Designing a minibinder for the iron donor protein CyaY

The starting design is a helical minibinder of 89 residues, modelled lying across the strands of its target, the iron donor protein CyaY from an Acidobacteriota bacterium.

Target sequence: MDISEFQQRASDLFEQLQDGLDRYQDDLDYEFGHAKLVIHALTKPDVYVVNTQQAAFQMWMAGQAKAWHFDWDEQREDWYDAKNKIGIHEALSTCLSQLCGKAITL

Starting binder: SEEEEEEEEEEEELEELFERIMGKAFVLANLYGPDEINPKLLKIYEKFRKGLDIEELIEELRRLFERYFPPDLVEMMIRALREIKAEAQ

Structure prediction before any mutation:
Amino acid sequence: MDISEFQQRASDLFEQLQDGLDRYQDDLDYEFGHAKLVIHALTKPDVYVVNTQQAAFQMWMAGQAKAWHFDWDEQREDWYDAKNKIGIHEALSTCLSQLCGKAITL
Amino acid sequence: SEEEEEEEEEEEELEELFERIMGKAFVLANLYGPDEINPKLLKIYEKFRKGLDIEELIEELRRLFERYFPPDLVEMMIRALREIKAEAQ
Repeated sequence: MDISEFQQRASDLFEQLQDGLDRYQDDLDYEFGHAKLVIHALTKPDVYVVNTQQAAFQMWMAGQAKAWHFDWDEQREDWYDAKNKIGIHEALSTCLSQLCGKAITL
Repeated sequence: SEEEEEEEEEEEELEELFERIMGKAFVLANLYGPDEINPKLLKIYEKFRKGLDIEELIEELRRLFERYFPPDLVEMMIRALREIKAEAQ
């Protein structure tokens, strides 16, 4: 993967995540800018952050004192964390569902 | 062997603690700090992922945060990281 492809796939991911988060405006709010997405639960002080780490060609996600490091997986066509064995959509959906106490599917 | 099994378990526990501390540092830095801090967090992550010296990691993160944040905020941030370390013990 080169820088141009990385930037395009990261941009695609951020767009997908924002489209999903927009469906849950009663539960979640977010700020996006300069390849950083900060997600707030409206009823709790907790946050999740999704950002690029371009030098590593990775997407990073963190919250609730846990971190994920996602590489683009060509076979899955997904941002995947091999250590935690999970894609970014499922990881973030699971975390936000636990945080909000209701099903959040991104 | 039991010795190899205990050594692998201890290494896994330290790696988990490292990731928890880095995750918390990443969240705090991105809540309060400029985007330019993120490449520096990656360098710290890569420096410490193999050595897993948690005390030196926290001190390196303190030195980084001192460049970007006022002293009261740095102390709050470092306290949060040390709470994660304390919970793991």

The binder's first two helices make the contact. Its Phe26, Val27, Leu42 and Tyr45 cover a largely hydrophobic target patch that includes Val49, Trp60 and Ala62. Around them, the binder's Glu15 and Glu19 pair with the target's Lys83, and its Asp35 with the target's Lys36.

All structures and binding outcomes here are computer predictions, with nothing measured in an assay. Each candidate carries mutations in the binder and is compared with the parent sequence, the best design so far, which is replaced only when beaten.

1. What does Pro39Glu do in the second helix? Computed binding stays about level. Proline only grazes the target's Gln53, and glutamate does the same, so the added charge finds no new partner.

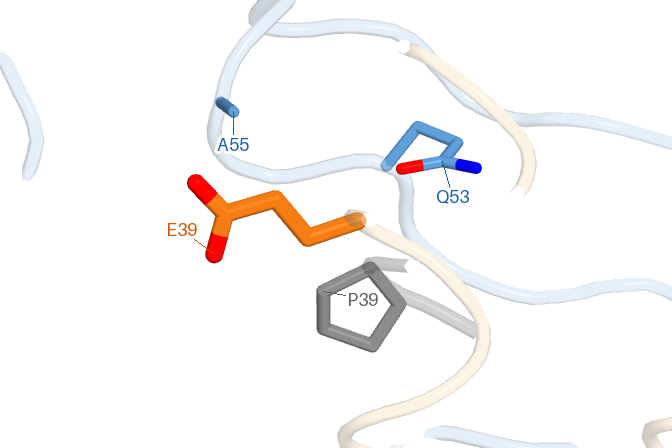
Pro39Glu beside the target's Gln53 and Ala55, with the old side chain gray, the new one orange and target residues blue. The close-ups each come from a single predicted structure, whose polar contacts are dashed; the description keeps to bonds found in a majority of the models.

2. How do Phe18Val, Lys40His, Leu42Tyr and Glu87Ala fare together? The candidate is a better predicted binder and becomes the parent sequence. Only position 42 touches the target steadily, with tyrosine resting against its Ala56 and Trp60 as leucine did. The binder's Glu19 also gains a backbone-to-backbone hydrogen bond with the target's Ala67. An aromatic ring may suit the tryptophan, but no mutation can be credited alone.

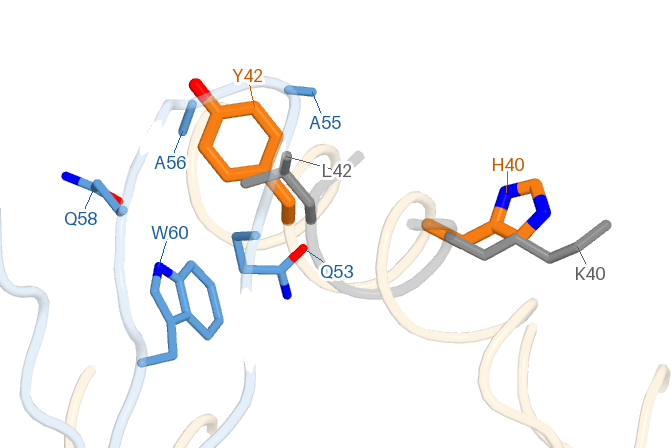
Leu42Tyr and Lys40His, with target residues including Ala55, Ala56 and Trp60.

3. What about Glu15Leu, Glu16Leu, Lys24Gln and Phe26Trp? Computed binding goes down sharply. Leu15 cannot keep the salt bridge to the target's Lys83. Trp26 hydrogen-bonds to the target's Asn51 and Gln24 settles against its Ala65, but the binder's Glu19 and Asn38 lose their backbone hydrogen bonds. The lost charge or the bulkier ring could be responsible.

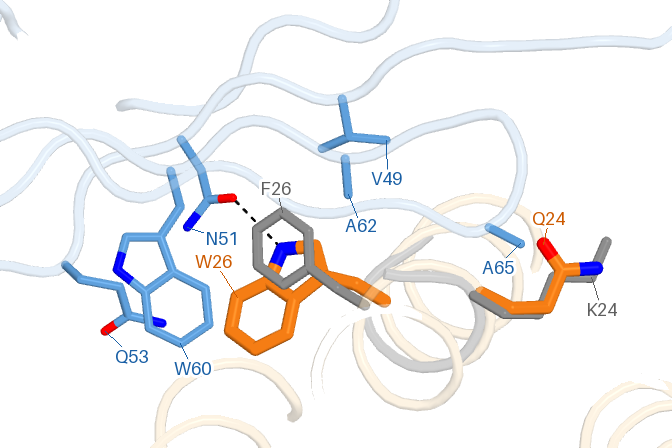
Phe26Trp and Lys24Gln, with the target's Val49, Asn51, Trp60, Ala62 and Ala65.

4. What happens with Glu19Asp and Asp35Ser? The candidate scores far below the parent sequence, and no reliable complex is predicted. Glu19 reached the target's Ala67, His69 and Lys83, while Asp35 paired with its Lys36. Shortening one acid and removing the other may weaken both polar anchors.

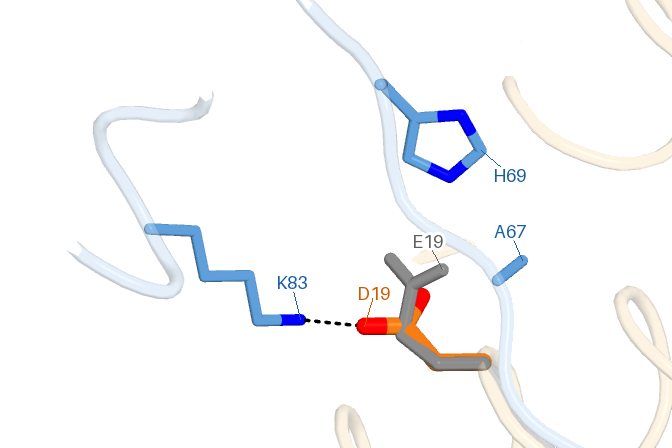
Glu19Asp with the target's Ala67, His69 and Lys83.

5. How does the design respond to Glu19Trp and Asn30Leu? The pair is predicted to diminish binding greatly, leaving the binder's position uncertain. Asn30 had hydrogen bonds with the target's Lys36 and Asn51. Leucine has no polar side chain to offer there, and tryptophan lacks Glu19's charge, so either may contribute.

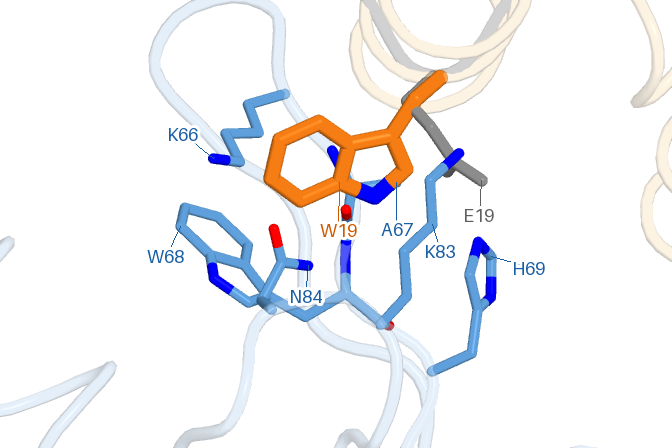
Glu19Trp overlaid on the parent's pose, near the target's Ala67, His69 and Lys83.

6. Does Asn38Gln change anything? Predicted affinity hardly moves. The longer amide keeps the backbone hydrogen bond with the target's Gln53 and adds another bond to that residue. Meanwhile the binder's Asp35 loses its salt bridge and its Tyr42 leaves the target's Trp60, perhaps cancelling the gain.

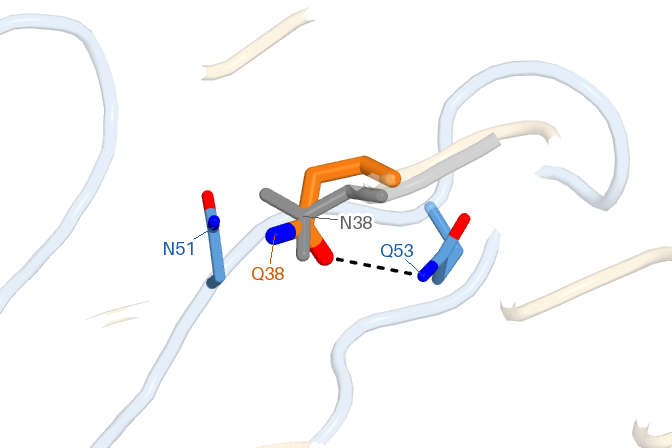
Asn38Gln with the target's Asn51 and Gln53.

7. What comes of Ile84Val in the fourth helix? It scores about level with the parent sequence. Valine sits more firmly against the target's Ala65 than isoleucine did, but either branched hydrophobic residue seems to serve.

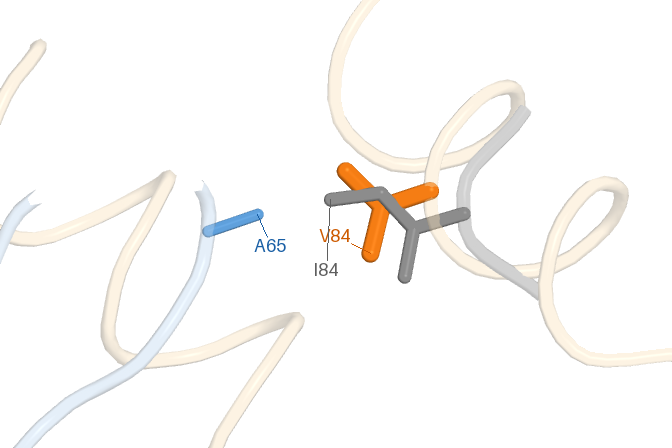
Ile84Val beside the target's Ala65.

8. Where do Glu15Ser, Glu16Lys, Leu31Met and Leu41Met lead? They give a much poorer predicted binder with no dependable placement. Glu15's charge is gone, and Lys16 puts a positive charge near the target's Lys66 and Lys83, which may repel it. The methionines replace leucines that met the target's Val47 and brushed its Trp60, and their part cannot be separated.

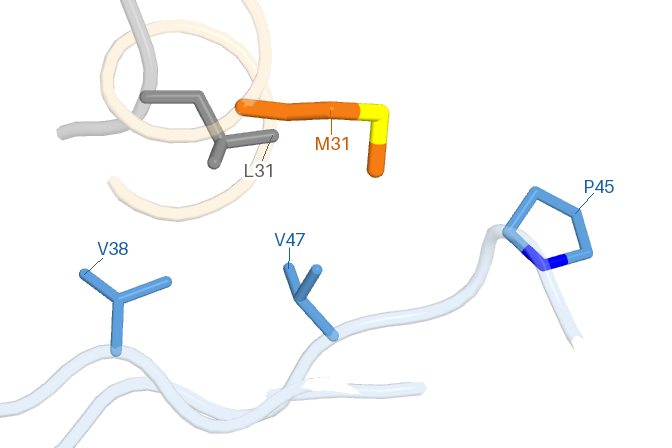
Leu31Met with the target's Val38, Pro45 and Val47.

9. What is the effect of Glu56Gln in the third helix? Computed binding is essentially unchanged. Neither the acid nor the amide makes lasting contact with the target.

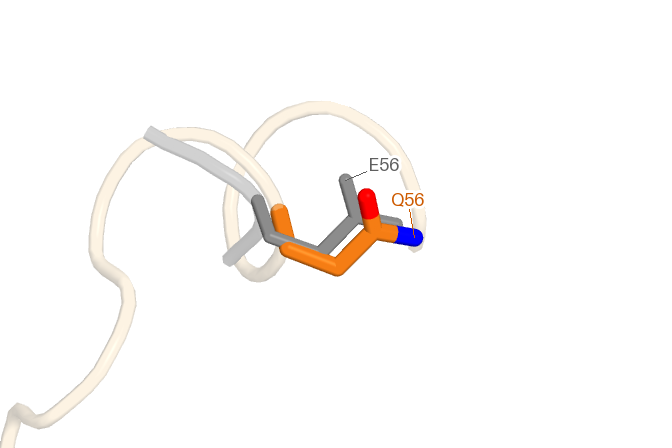
Glu56Gln, with no target residue close enough to draw.

10. And Glu2Ala, at the start of the chain? It is expected to leave affinity much as it was. This position stays clear of the interface with either side chain.

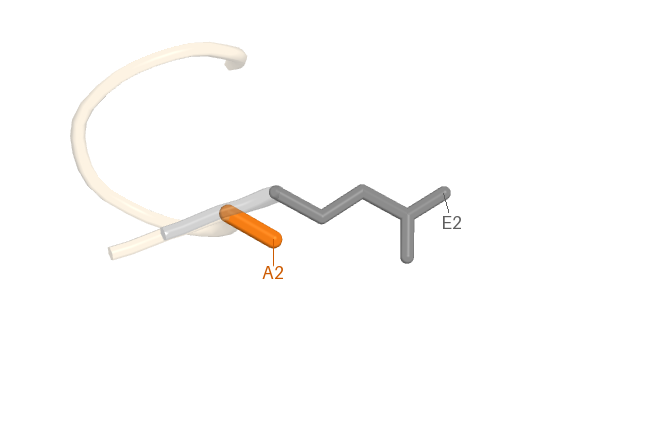
Glu2Ala, with no target residue near enough to show.

11. How do Glu16Gln, Arg20Glu, Asn30Met and Ile84Gln play out? Computed binding falls steeply, and the prediction settles on no convincing complex. Arg20 lay against the target's Ala65, and Asn30 bonded to its Lys36 and Asn51. Reversing the charge of one and removing the amide of the other are plausible causes, though neither is isolated.

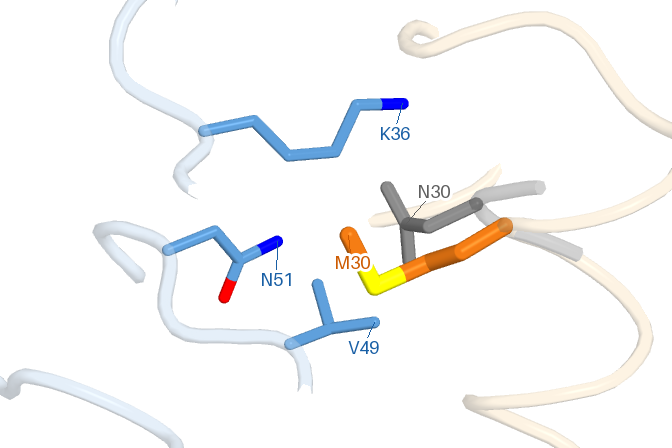
Asn30Met with the target's Lys36, Val49 and Asn51.

12. What does Asn38Leu do? It is expected to reduce affinity substantially. The backbone hydrogen bond with the target's Gln53 disappears, leaving leucine just skimming that residue and the target's Lys36. The binder's Glu19 loses its backbone bond too. Since glutamine was tolerated and leucine is about asparagine's size, polarity probably matters here.

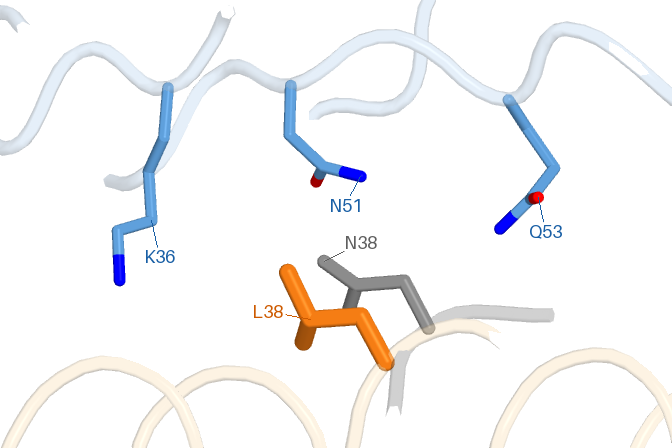
Asn38Leu with the target's Lys36, Asn51 and Gln53.

13. What follows from Glu15Asp, Glu16Asn, Gly23Asp and Leu31Ile? The candidate scores far below the parent sequence, with no trustworthy bound arrangement. Gly23 lay close to the target's Ala62, Lys66 and Ala67, where an aspartate may not fit. Asp15 also has less reach toward the target's Lys83, so the cause remains open.

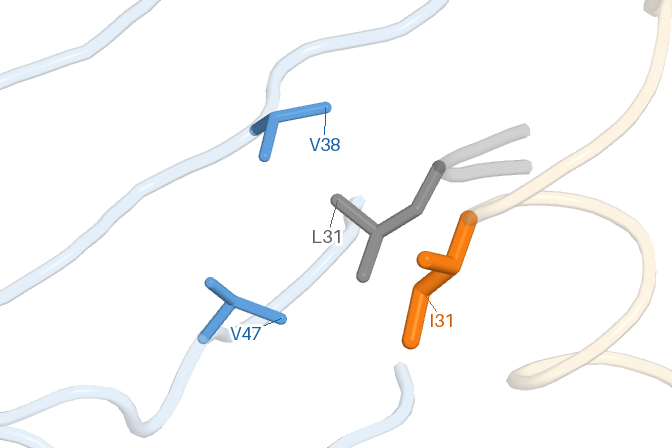
Leu31Ile with the target's Val38 and Val47.

14. How does Arg20Val compare? Computed binding goes down a long way. Valine still meets the target's Ala65, but the neighboring binder residue Glu19 loses its backbone bond to the target's Ala67. Valine favors helices less than arginine does and may unsettle this stretch.

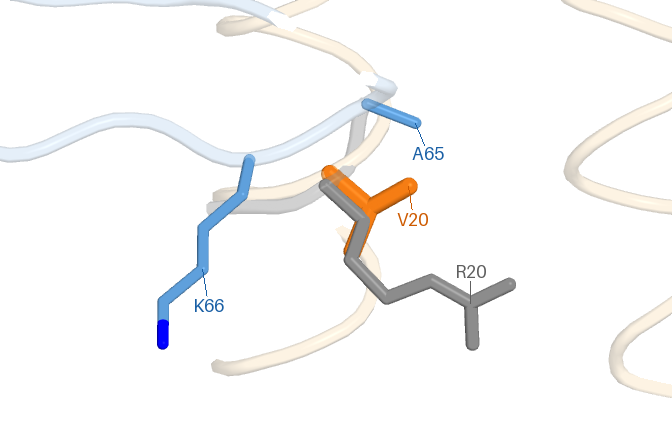
Arg20Val with the target's Ala65 and Lys66.

15. What about Glu46Gln in the second helix? It makes a far poorer predicted binder. Neither residue steadily touches the target, and although Glu19's backbone bond is lost again, the contacts do not really explain a drop this large.

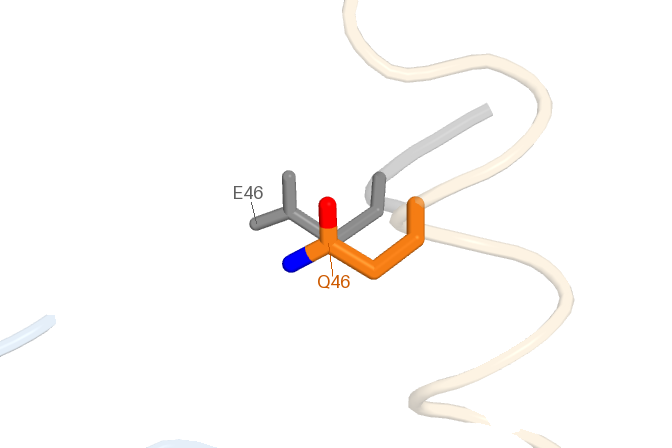
Glu46Gln, with no target residue within drawing range.

16. How do Lys24Glu and Tyr32His perform? The pair is expected to enhance affinity and is carried into the parent sequence. Position 24 still only brushes the target's Ala65, and position 32 has no lasting contact, so the contacts offer no explanation. Glu19's backbone bond vanishes here too, which suggests that its loss alone does not account for the earlier drops.

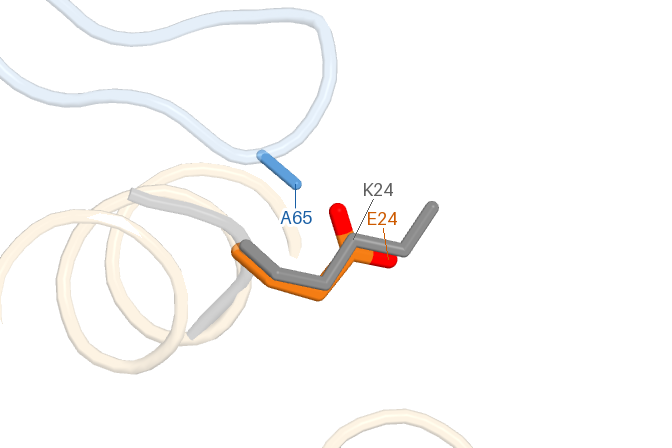
Lys24Glu beside the target's Ala65.

17. What happens with Phe26Ile, in the middle of the interface? It is predicted to boost binding greatly and joins the parent sequence. Isoleucine keeps the target's Trp60 and Ala62 while giving up its Val49 and Asn51. Elsewhere in the binder, Glu19 regains its backbone bond, Val27 takes over from Leu31 against the target's Val47, and Gly33 forms a backbone hydrogen bond with the target's Lys36. Asn30 lets go of the target's Asn51. The smaller side chain may allow the helix to seat better.

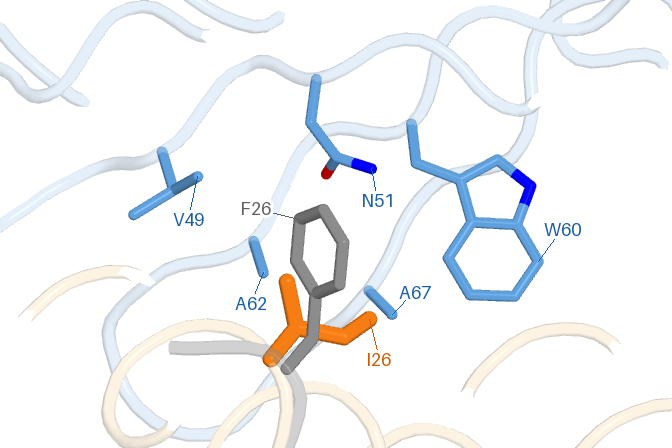
Phe26Ile with the target's Val49, Asn51, Trp60, Ala62 and Ala67.

18. What do Glu19Val and Arg20Trp do? Computed binding drops heavily, and the binder can no longer be placed with confidence. Valine cannot reproduce Glu19's side-chain hydrogen bond to the target's His69, and tryptophan brings a bulky ring where Arg20 met the target's Ala65. Either could be at fault.

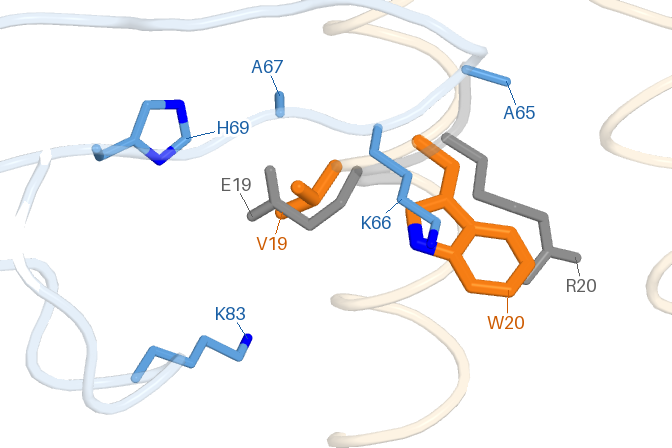
Glu19Val and Arg20Trp with the target's Ala65, Lys66, Ala67, His69 and Lys83.

The best design overall is candidate 17, which scores far above the start and has a confidently predicted interface. It carries Phe18Val, Lys24Glu, Phe26Ile, Tyr32His, Lys40His, Leu42Tyr and Glu87Ala.

Final binder: SEEEEEEEEEEEELEELVERIMGEAIVLANLHGPDEINPHLYKIYEKFRKGLDIEELIEELRRLFERYFPPDLVEMMIRALREIKAAAQ

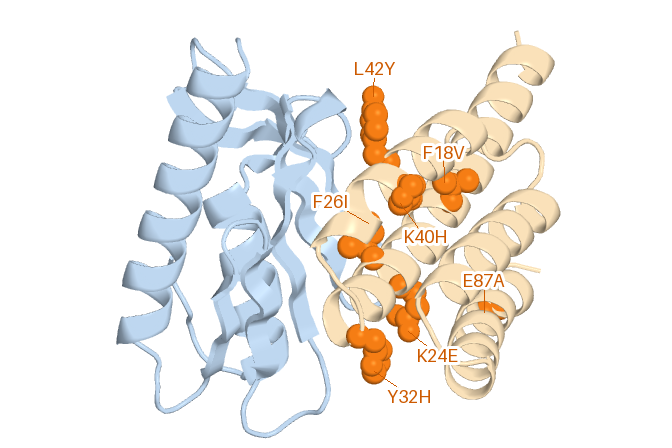
The final complex, with the target pale blue, the binder pale orange and side chains that differ from the start as orange spheres.

For this target, the predictions favor a compact hydrophobic center. The binder's Ile26 and Val27 cover the target's Trp60, Ala62 and Val47, with isoleucine clearly preferred to phenylalanine at 26. The binder's Tyr42 and Tyr45 add rings against the same tryptophan, and Tyr45 also hydrogen-bonds to the target's His69.

Around that center, the predictions favor polar side chains: Glu15 and Asp35 facing the target's Lys83 and Lys36, Glu19 at its His69, Asn30 at its Lys36, and an amide at binder position 38 beside its Gln53. Arg20, against the target's Ala65, is worth keeping, as is Glu46, for reasons that remain unclear.

The single mutations to avoid are Asn38Leu, Arg20Val and Glu46Gln. Replacing Glu15, Glu19, Asn30 or Asp35, or enlarging Gly23 or position 26, is also disfavored in the predictions, though that evidence comes only from combined mutations.